A nanobody against bacterial ribosomal protein uL23

A surface that mixes charged and oily side chains poses two problems for a binder, which must cover the hydrophobic groups while leaving the charged ones either paired or in water. The site considered here, on the bacterial large ribosomal subunit protein uL23, was of this kind, and the binder was a nanobody of 121 residues. All structures and outcomes below came from a predictive model, not from measurement, and real binding may differ.

Target sequence: MKDPRDIIIAPHISERSMMDMEEKGWYTFKVALKSNKTEIKSAIEEIFDVAVEKVTTNRMPGKKRRMGHTQGRTPKWKKARVKLAEGDRIEIFEGV

Starting nanobody: QVQLVESGGGLVQAGGSLRLSCAASGFDFSKHAMHWYRQAPGKEREWVAAIQNRRGITHYADSVKGRFTISRDNAKNTVYLQMNSLKPEDTAVYYCNVMFIDSDFYMEDYWGQGTQVTVSS

Backbone model:
């Protein structure tokens, strides 16, 4: 199995993703472009000690950015949404 | 503060066994999956094994599957790595690791200082 850190890159935070997390138990992450749903499921379960019920993924285009006289794009990335099994949640670590 | 302290490393002949320990403090050990990583000289750090607490599910890198066993003792806040049938390519510093999402919604890693394992042929 691959290193979970090569699969799960960061939480994806927006007003909508925060509401989905608190209300529906859906968690959103930025993940490796080459990852698949099975790898994402395993990685989340290993990192956070939870059971994953569903995974959905979307490839996200980069955002257009002006770079001098040329237009470039930020890198493409993959967004994963994971639904945790009933009763499971990812705890926020409140400090040392 | 979060602290992870590895021990149990040493020099061993190929085919031998070692048991590593990682004592954890500063967080609720029973709520977190724990990991072992290793780093050989001149190489990138490599994930080795993971253990959940809730269901006791374990996962292994293909290179160690069938030879290494990860376990935990929640009463002692300790995770273990039993390494059998050791090979020279298992020579590395072994690190214990835990990851959190913090209150600012960043993923945070904590690492121990590591314990050296050297496998001679």

Residues are numbered sequentially along each chain, not by an antibody scheme. At the start, the nanobody's CDR2 loop faced the target's acidic Glu45, Glu46, Asp49 and Asp88. CDR3 covered a hydrophobic area including the target's Pro11, Ile47, Phe48, Ile92 and Phe93, and the framework met the target's amino terminus.

The first candidate combined R54Y and V98I. The binder's Arg54 had formed a salt bridge with the target's Asp88 and a backbone hydrogen bond to Asp49, while Val98 had no lasting contact. Predicted affinity decreased, and the complex could not be modelled reliably. Loss of the charge pair was a plausible cause, although the two mutations were not separated.

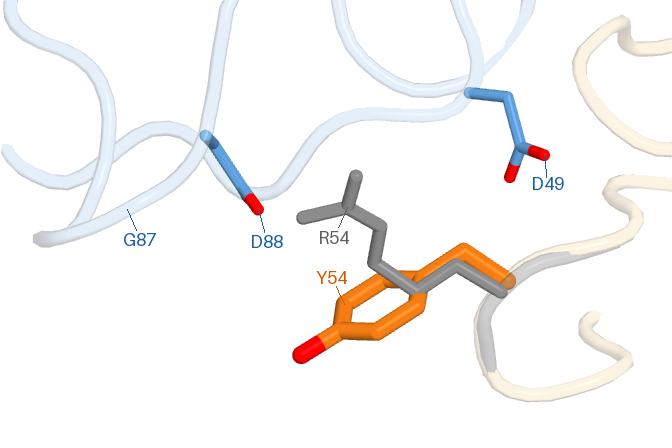
R54Y near the target's Asp49 and Asp88, with the old side chain in gray, the new one in orange and target residues in blue. Here and below, any dashes link polar atoms that lie close in one sampled model; the text goes by what most predictions agree on, which may be fewer bonds.

R54Q replaced the same arginine, this time alongside Y110F, at a CDR3 tyrosine that had grazed the target's Phe93 and Val96. This candidate was also expected to be a weaker binder than the start, and its placement was uncertain. Both neutral replacements pointed to a need for positive charge near Asp88, though neither was tested alone.

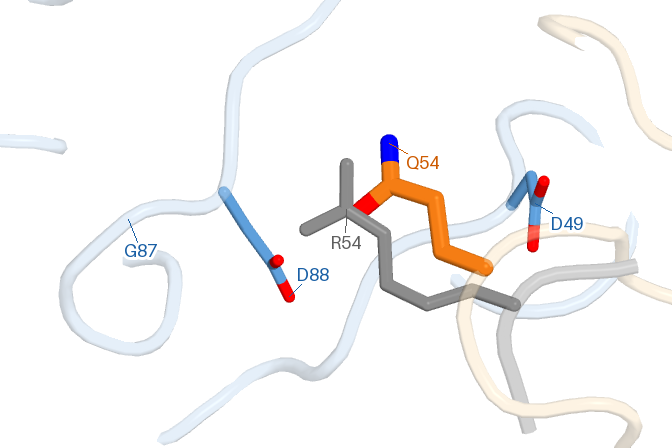
R54Q beside the target's Asp49 and Asp88.

A50I and D109S came next. The binder's Ala50 had rested against the target's Glu46, and its Asp109 had formed a salt bridge with the target's Arg5. Predicted affinity fell, and no dependable binding geometry emerged. Crowding by isoleucine, loss of the salt bridge or both could have been responsible.

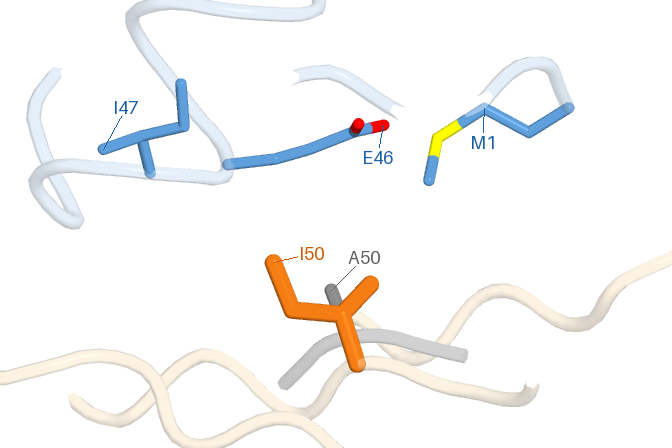
A50I among the target's Met1, Glu46 and Ile47.

Q52Y changed a CDR2 glutamine that had hydrogen bonded to the target backbone at Glu45 and Val50. A weaker binder was predicted, with no well-defined position on the target. A rigid ring probably could not fit where the flexible amide had reached, and the starting design remained the running best.

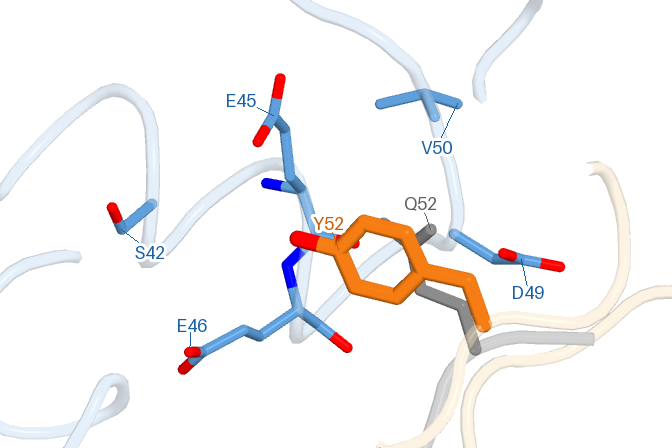
Q52Y with the target's Glu45, Glu46, Asp49 and Val50.

F105Y and Y106R altered neighbours in CDR3. Phe105 had lain against the target's Ile13, Met18 and Ile92, whereas Tyr106 had no steady partner. Predicted affinity increased, and this candidate became the running best. Tyr105 kept those contacts and added Met21, Arg106 brushed the target's Pro11, and the binder's Gln52 gained a hydrogen bond to Glu46. Wider hydrophobic coverage may have helped, as may a positive charge near an acidic target, but the gain belonged to the pair.

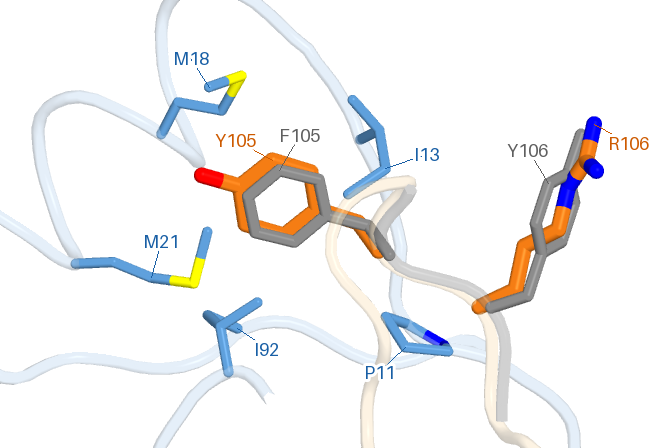
F105Y and Y106R with the target's Pro11, Ile13, Met18, Met21 and Ile92.

On that background, F100M replaced a CDR3 ring that had leaned on the target's Phe93. Predicted affinity was essentially unchanged, and the mutation was not kept. Methionine touched the same residue, and the binder's Ala33 came against Asp49. The contact with Phe93 apparently did not require two aromatic rings.

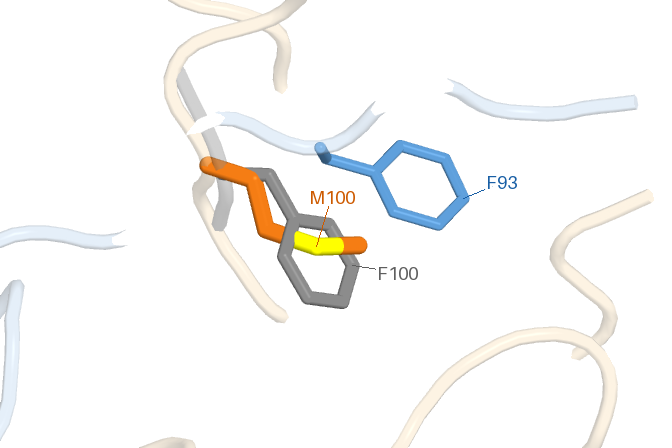
F100M next to the target's Phe93.

Y105D put aspartate in place of the tyrosine that covered the target's Ile13, Met18, Met21 and Ile92. The candidate was expected to bind more weakly than the running best and could not be placed with confidence. A short, charged side chain would be costly to bury on a patch that had accepted both phenylalanine and tyrosine.

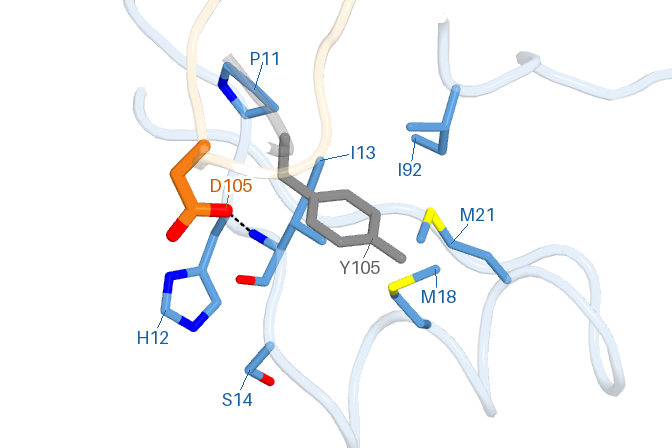
Y105D facing the target's Ile13, Met18, Met21 and Ile92.

I101L changed a CDR3 residue nestled among the target's Pro11, Phe29, Phe48, Ile90 and Ile92, with a backbone hydrogen bond to Phe93. Predicted affinity held level, so the running best stood. Leucine lost touch with Phe29 and Phe48 but retained the rest, suggesting that the pocket tolerated a differently branched aliphatic chain.

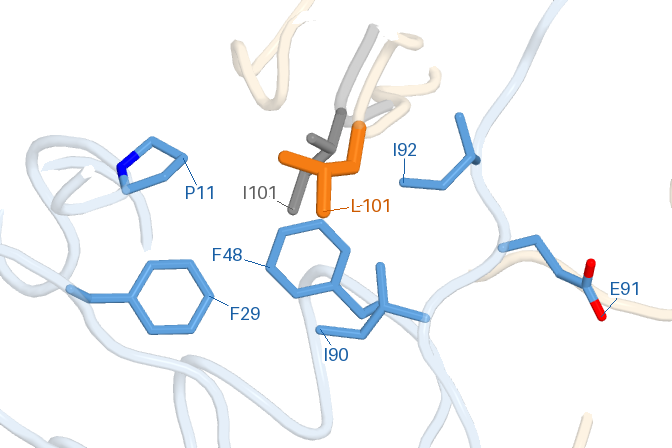
I101L among the target's Pro11, Phe29, Phe48, Ile90 and Ile92.

K31N was paired with D102I. In CDR1, Lys31 had formed a salt bridge with the target's Glu91, and in CDR3, Asp102 had skimmed Ile92 and Phe93. No appreciable change in affinity was predicted, and neither mutation was retained. Asn31 lightly touched Asp49, Ile102 remained peripheral, and the binder's Asp62 gained a hydrogen bond to the target's Met1 backbone. The lost salt bridge seemed dispensable, unless the other changes offset it.

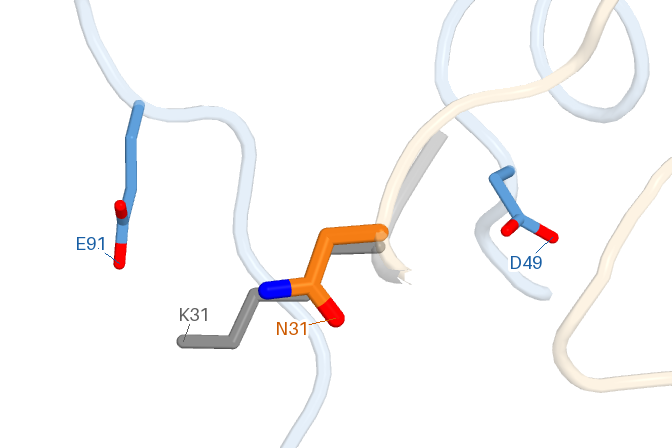
K31N near the target's Asp49 and Glu91.

R106W exchanged the arginine that brushed the target's Pro11 for tryptophan. Predicted affinity decreased. Like the original tyrosine, tryptophan found no steady partner, and so small a change in contacts did not explain the result. This position may simply have suited a charged, well-solvated side chain.

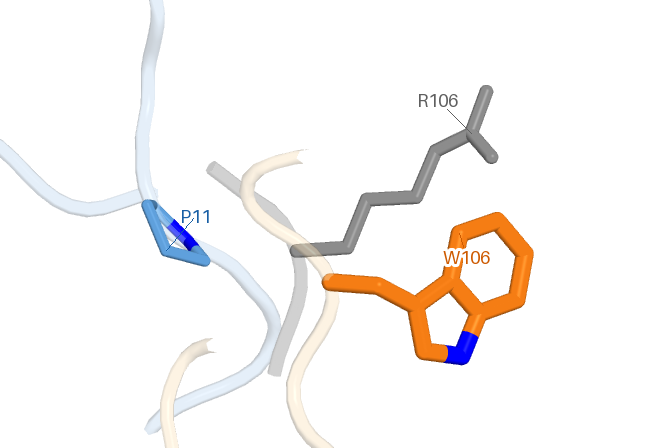
R106W beside the target's Pro11.

M99A shortened a CDR3 side chain that had pressed against the target's Arg5 and Ile47. The candidate was expected to be a stronger binder and became the running best. Ala99 scarcely reached either residue, and the binder's Tyr37 lost its contact with Arg5, but its Met107 gained contacts with Arg5 and Phe48. Removing bulk may have let this nearby methionine settle more closely on the target.

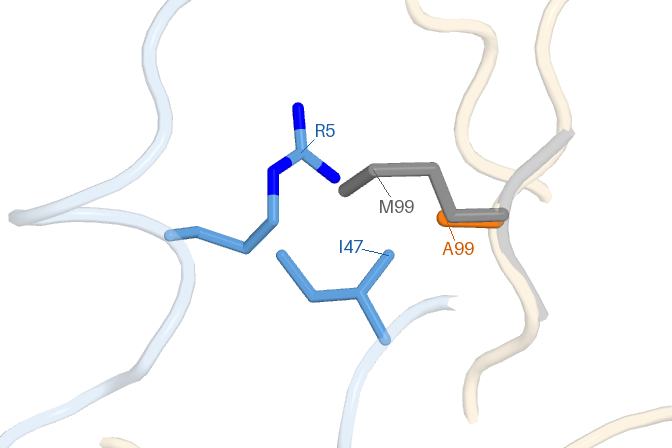
M99A with the target's Arg5 and Ile47.

M107R then replaced that methionine, which lay against the target's Arg5, Pro11, Ile47 and Phe48. Predicted affinity decreased sharply, and no reliable arrangement of the complex was found. Arginine probably brought a charge into a largely hydrophobic hollow, where it would also be repelled by Arg5.

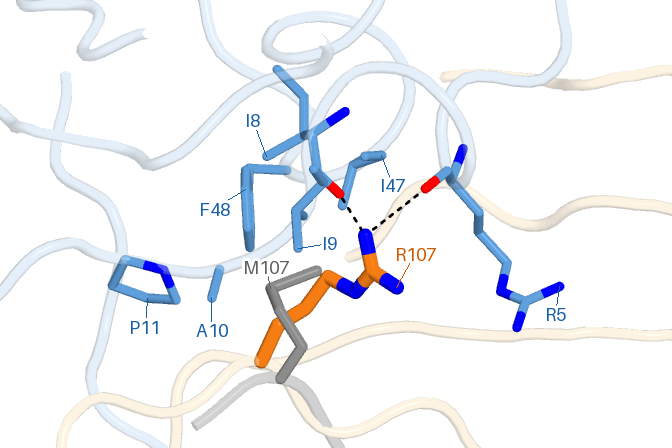
M107R among the target's Arg5, Pro11, Ile47 and Phe48.

N53S altered a CDR2 residue whose backbone hydrogen bonded to the target's Asp49. Predicted affinity rose, and the mutation joined the running best. Serine preserved the bond, while the binder's Arg55 gained a contact with the target's Ala51. The benefit was probably indirect, arising from a small adjustment of the loop.

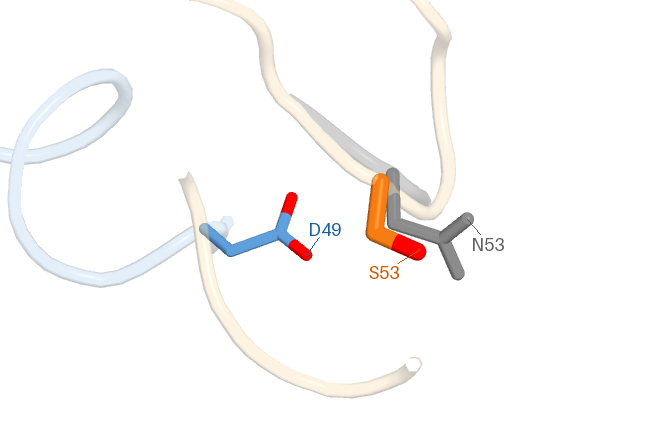
N53S next to the target's Asp49.

Q52R and S103V changed two binder residues that by now made only glancing contacts, Gln52 with the target's Glu45, Glu46 and Asp49, and Ser103 with Ile92, Phe93 and Glu94. Predicted affinity stayed about the same, and the pair was not adopted. Arg52 lay against all three of its acidic neighbours, Val103 against Ile92 and Glu94, and Tyr105 reached Pro11, but Arg55 lost Ala51. Tolerance of arginine suggested that tyrosine's earlier difficulty at position 52 was not size alone.

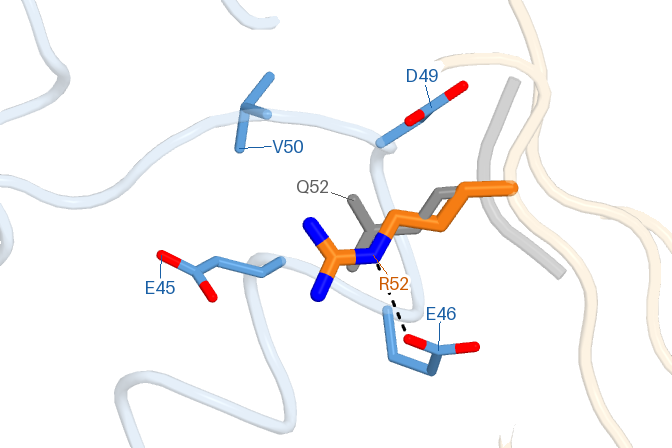
Q52R with the target's Glu45, Glu46 and Asp49.

K31S removed a lysine that, in the running best, only skirted the target's Phe48 and Asp49. The candidate was expected to bind about equally well and was set aside. Ser31 just reached Asp49, and the binder's Gln52 moved against Glu46 and hydrogen bonded to it. Position 31 again appeared to matter little.

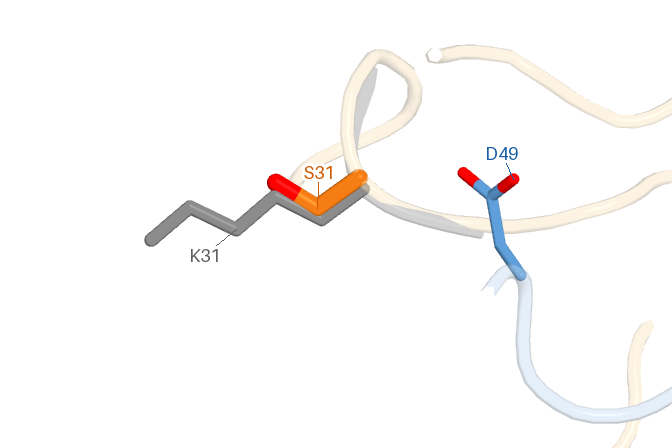
K31S near the target's Asp49.

K31S was also combined with F100M, changing both the peripheral lysine and the ring that met the target's Phe93. Predicted affinity was again unaltered, as was the running best. Ser31 stayed marginal and Met100 kept the Phe93 contact, while Gln52 engaged Glu46 and Ser103 gained a backbone hydrogen bond to Phe93. Two individually neutral mutations thus remained neutral together, despite the added bonds.

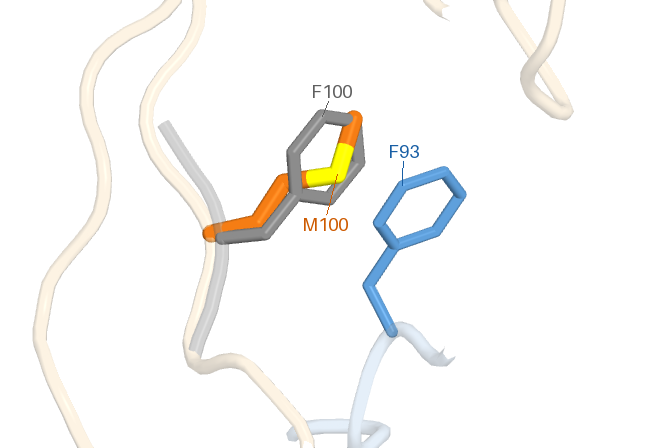
F100M against the target's Phe93.

S103V alone replaced the serine that lightly touched the target's Ile92, Phe93 and Glu94. Expected binding was comparable to that of the running best, and the mutation was not carried forward. Valine made fuller contact with Ile92 and Glu94, but covering this partly polar edge apparently brought no net benefit.

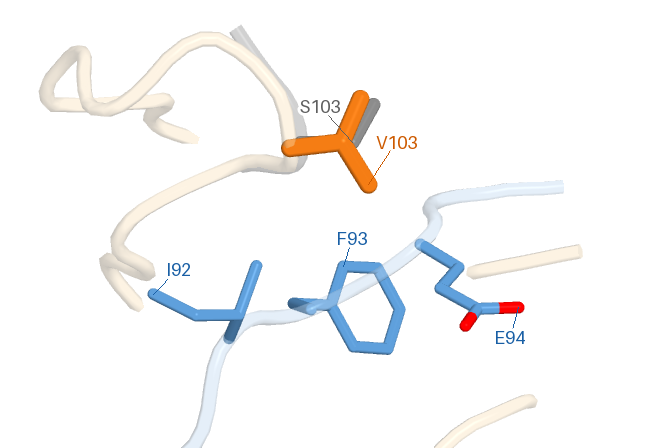
S103V with the target's Ile92, Phe93 and Glu94.

The best design overall carried N53S, M99A, F105Y and Y106R. It was expected to be a much stronger binder than the start, although its interface was modelled with only moderate confidence.

Final nanobody: QVQLVESGGGLVQAGGSLRLSCAASGFDFSKHAMHWYRQAPGKEREWVAAIQSRRGITHYADSVKGRFTISRDNAKNTVYLQMNSLKPEDTAVYYCNVAFIDSDYRMEDYWGQGTQVTVSS

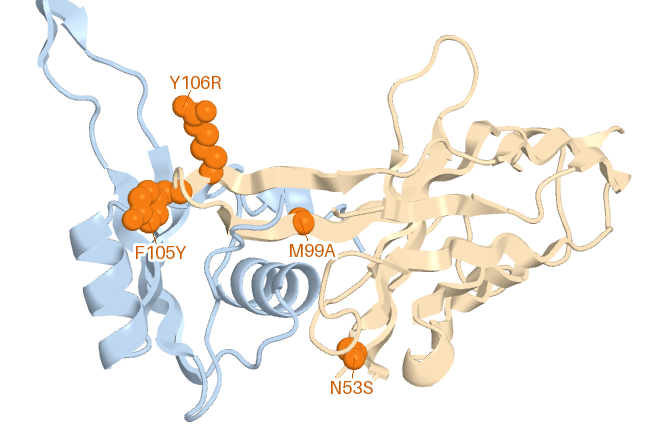
The final complex, with the target in pale blue, the binder in pale orange and the side chains that differ from the start as orange spheres.

Against uL23, the predictions favored a CDR3 with nonpolar side chains on the hydrophobic surface: methionine at 107 against the target's Pro11, Ile47 and Phe48, an aromatic ring at 105 over Ile13 and Ile92, isoleucine or leucine at 101, and phenylalanine or methionine at 100 beside Phe93. They preferred small residues at binder positions 99 and 53, and arginine over tryptophan at 106. Around this core, they favored designs that kept the binder's Arg54 paired with Asp88 and its Asp109 with Arg5, although that evidence came from double mutations. The binder's His35 and His59 on Glu46, and its Tyr37 and Trp47 on the amino terminus, were part of the interface at both start and finish but went untested.

The predictions disfavored aspartate at 105 and especially arginine at 107, both charges placed on hydrophobic surface, along with tyrosine at 52 and possibly added bulk at 50. Changes at the peripheral positions 31, 102 and 103 made little difference to predicted affinity, even when they added contacts.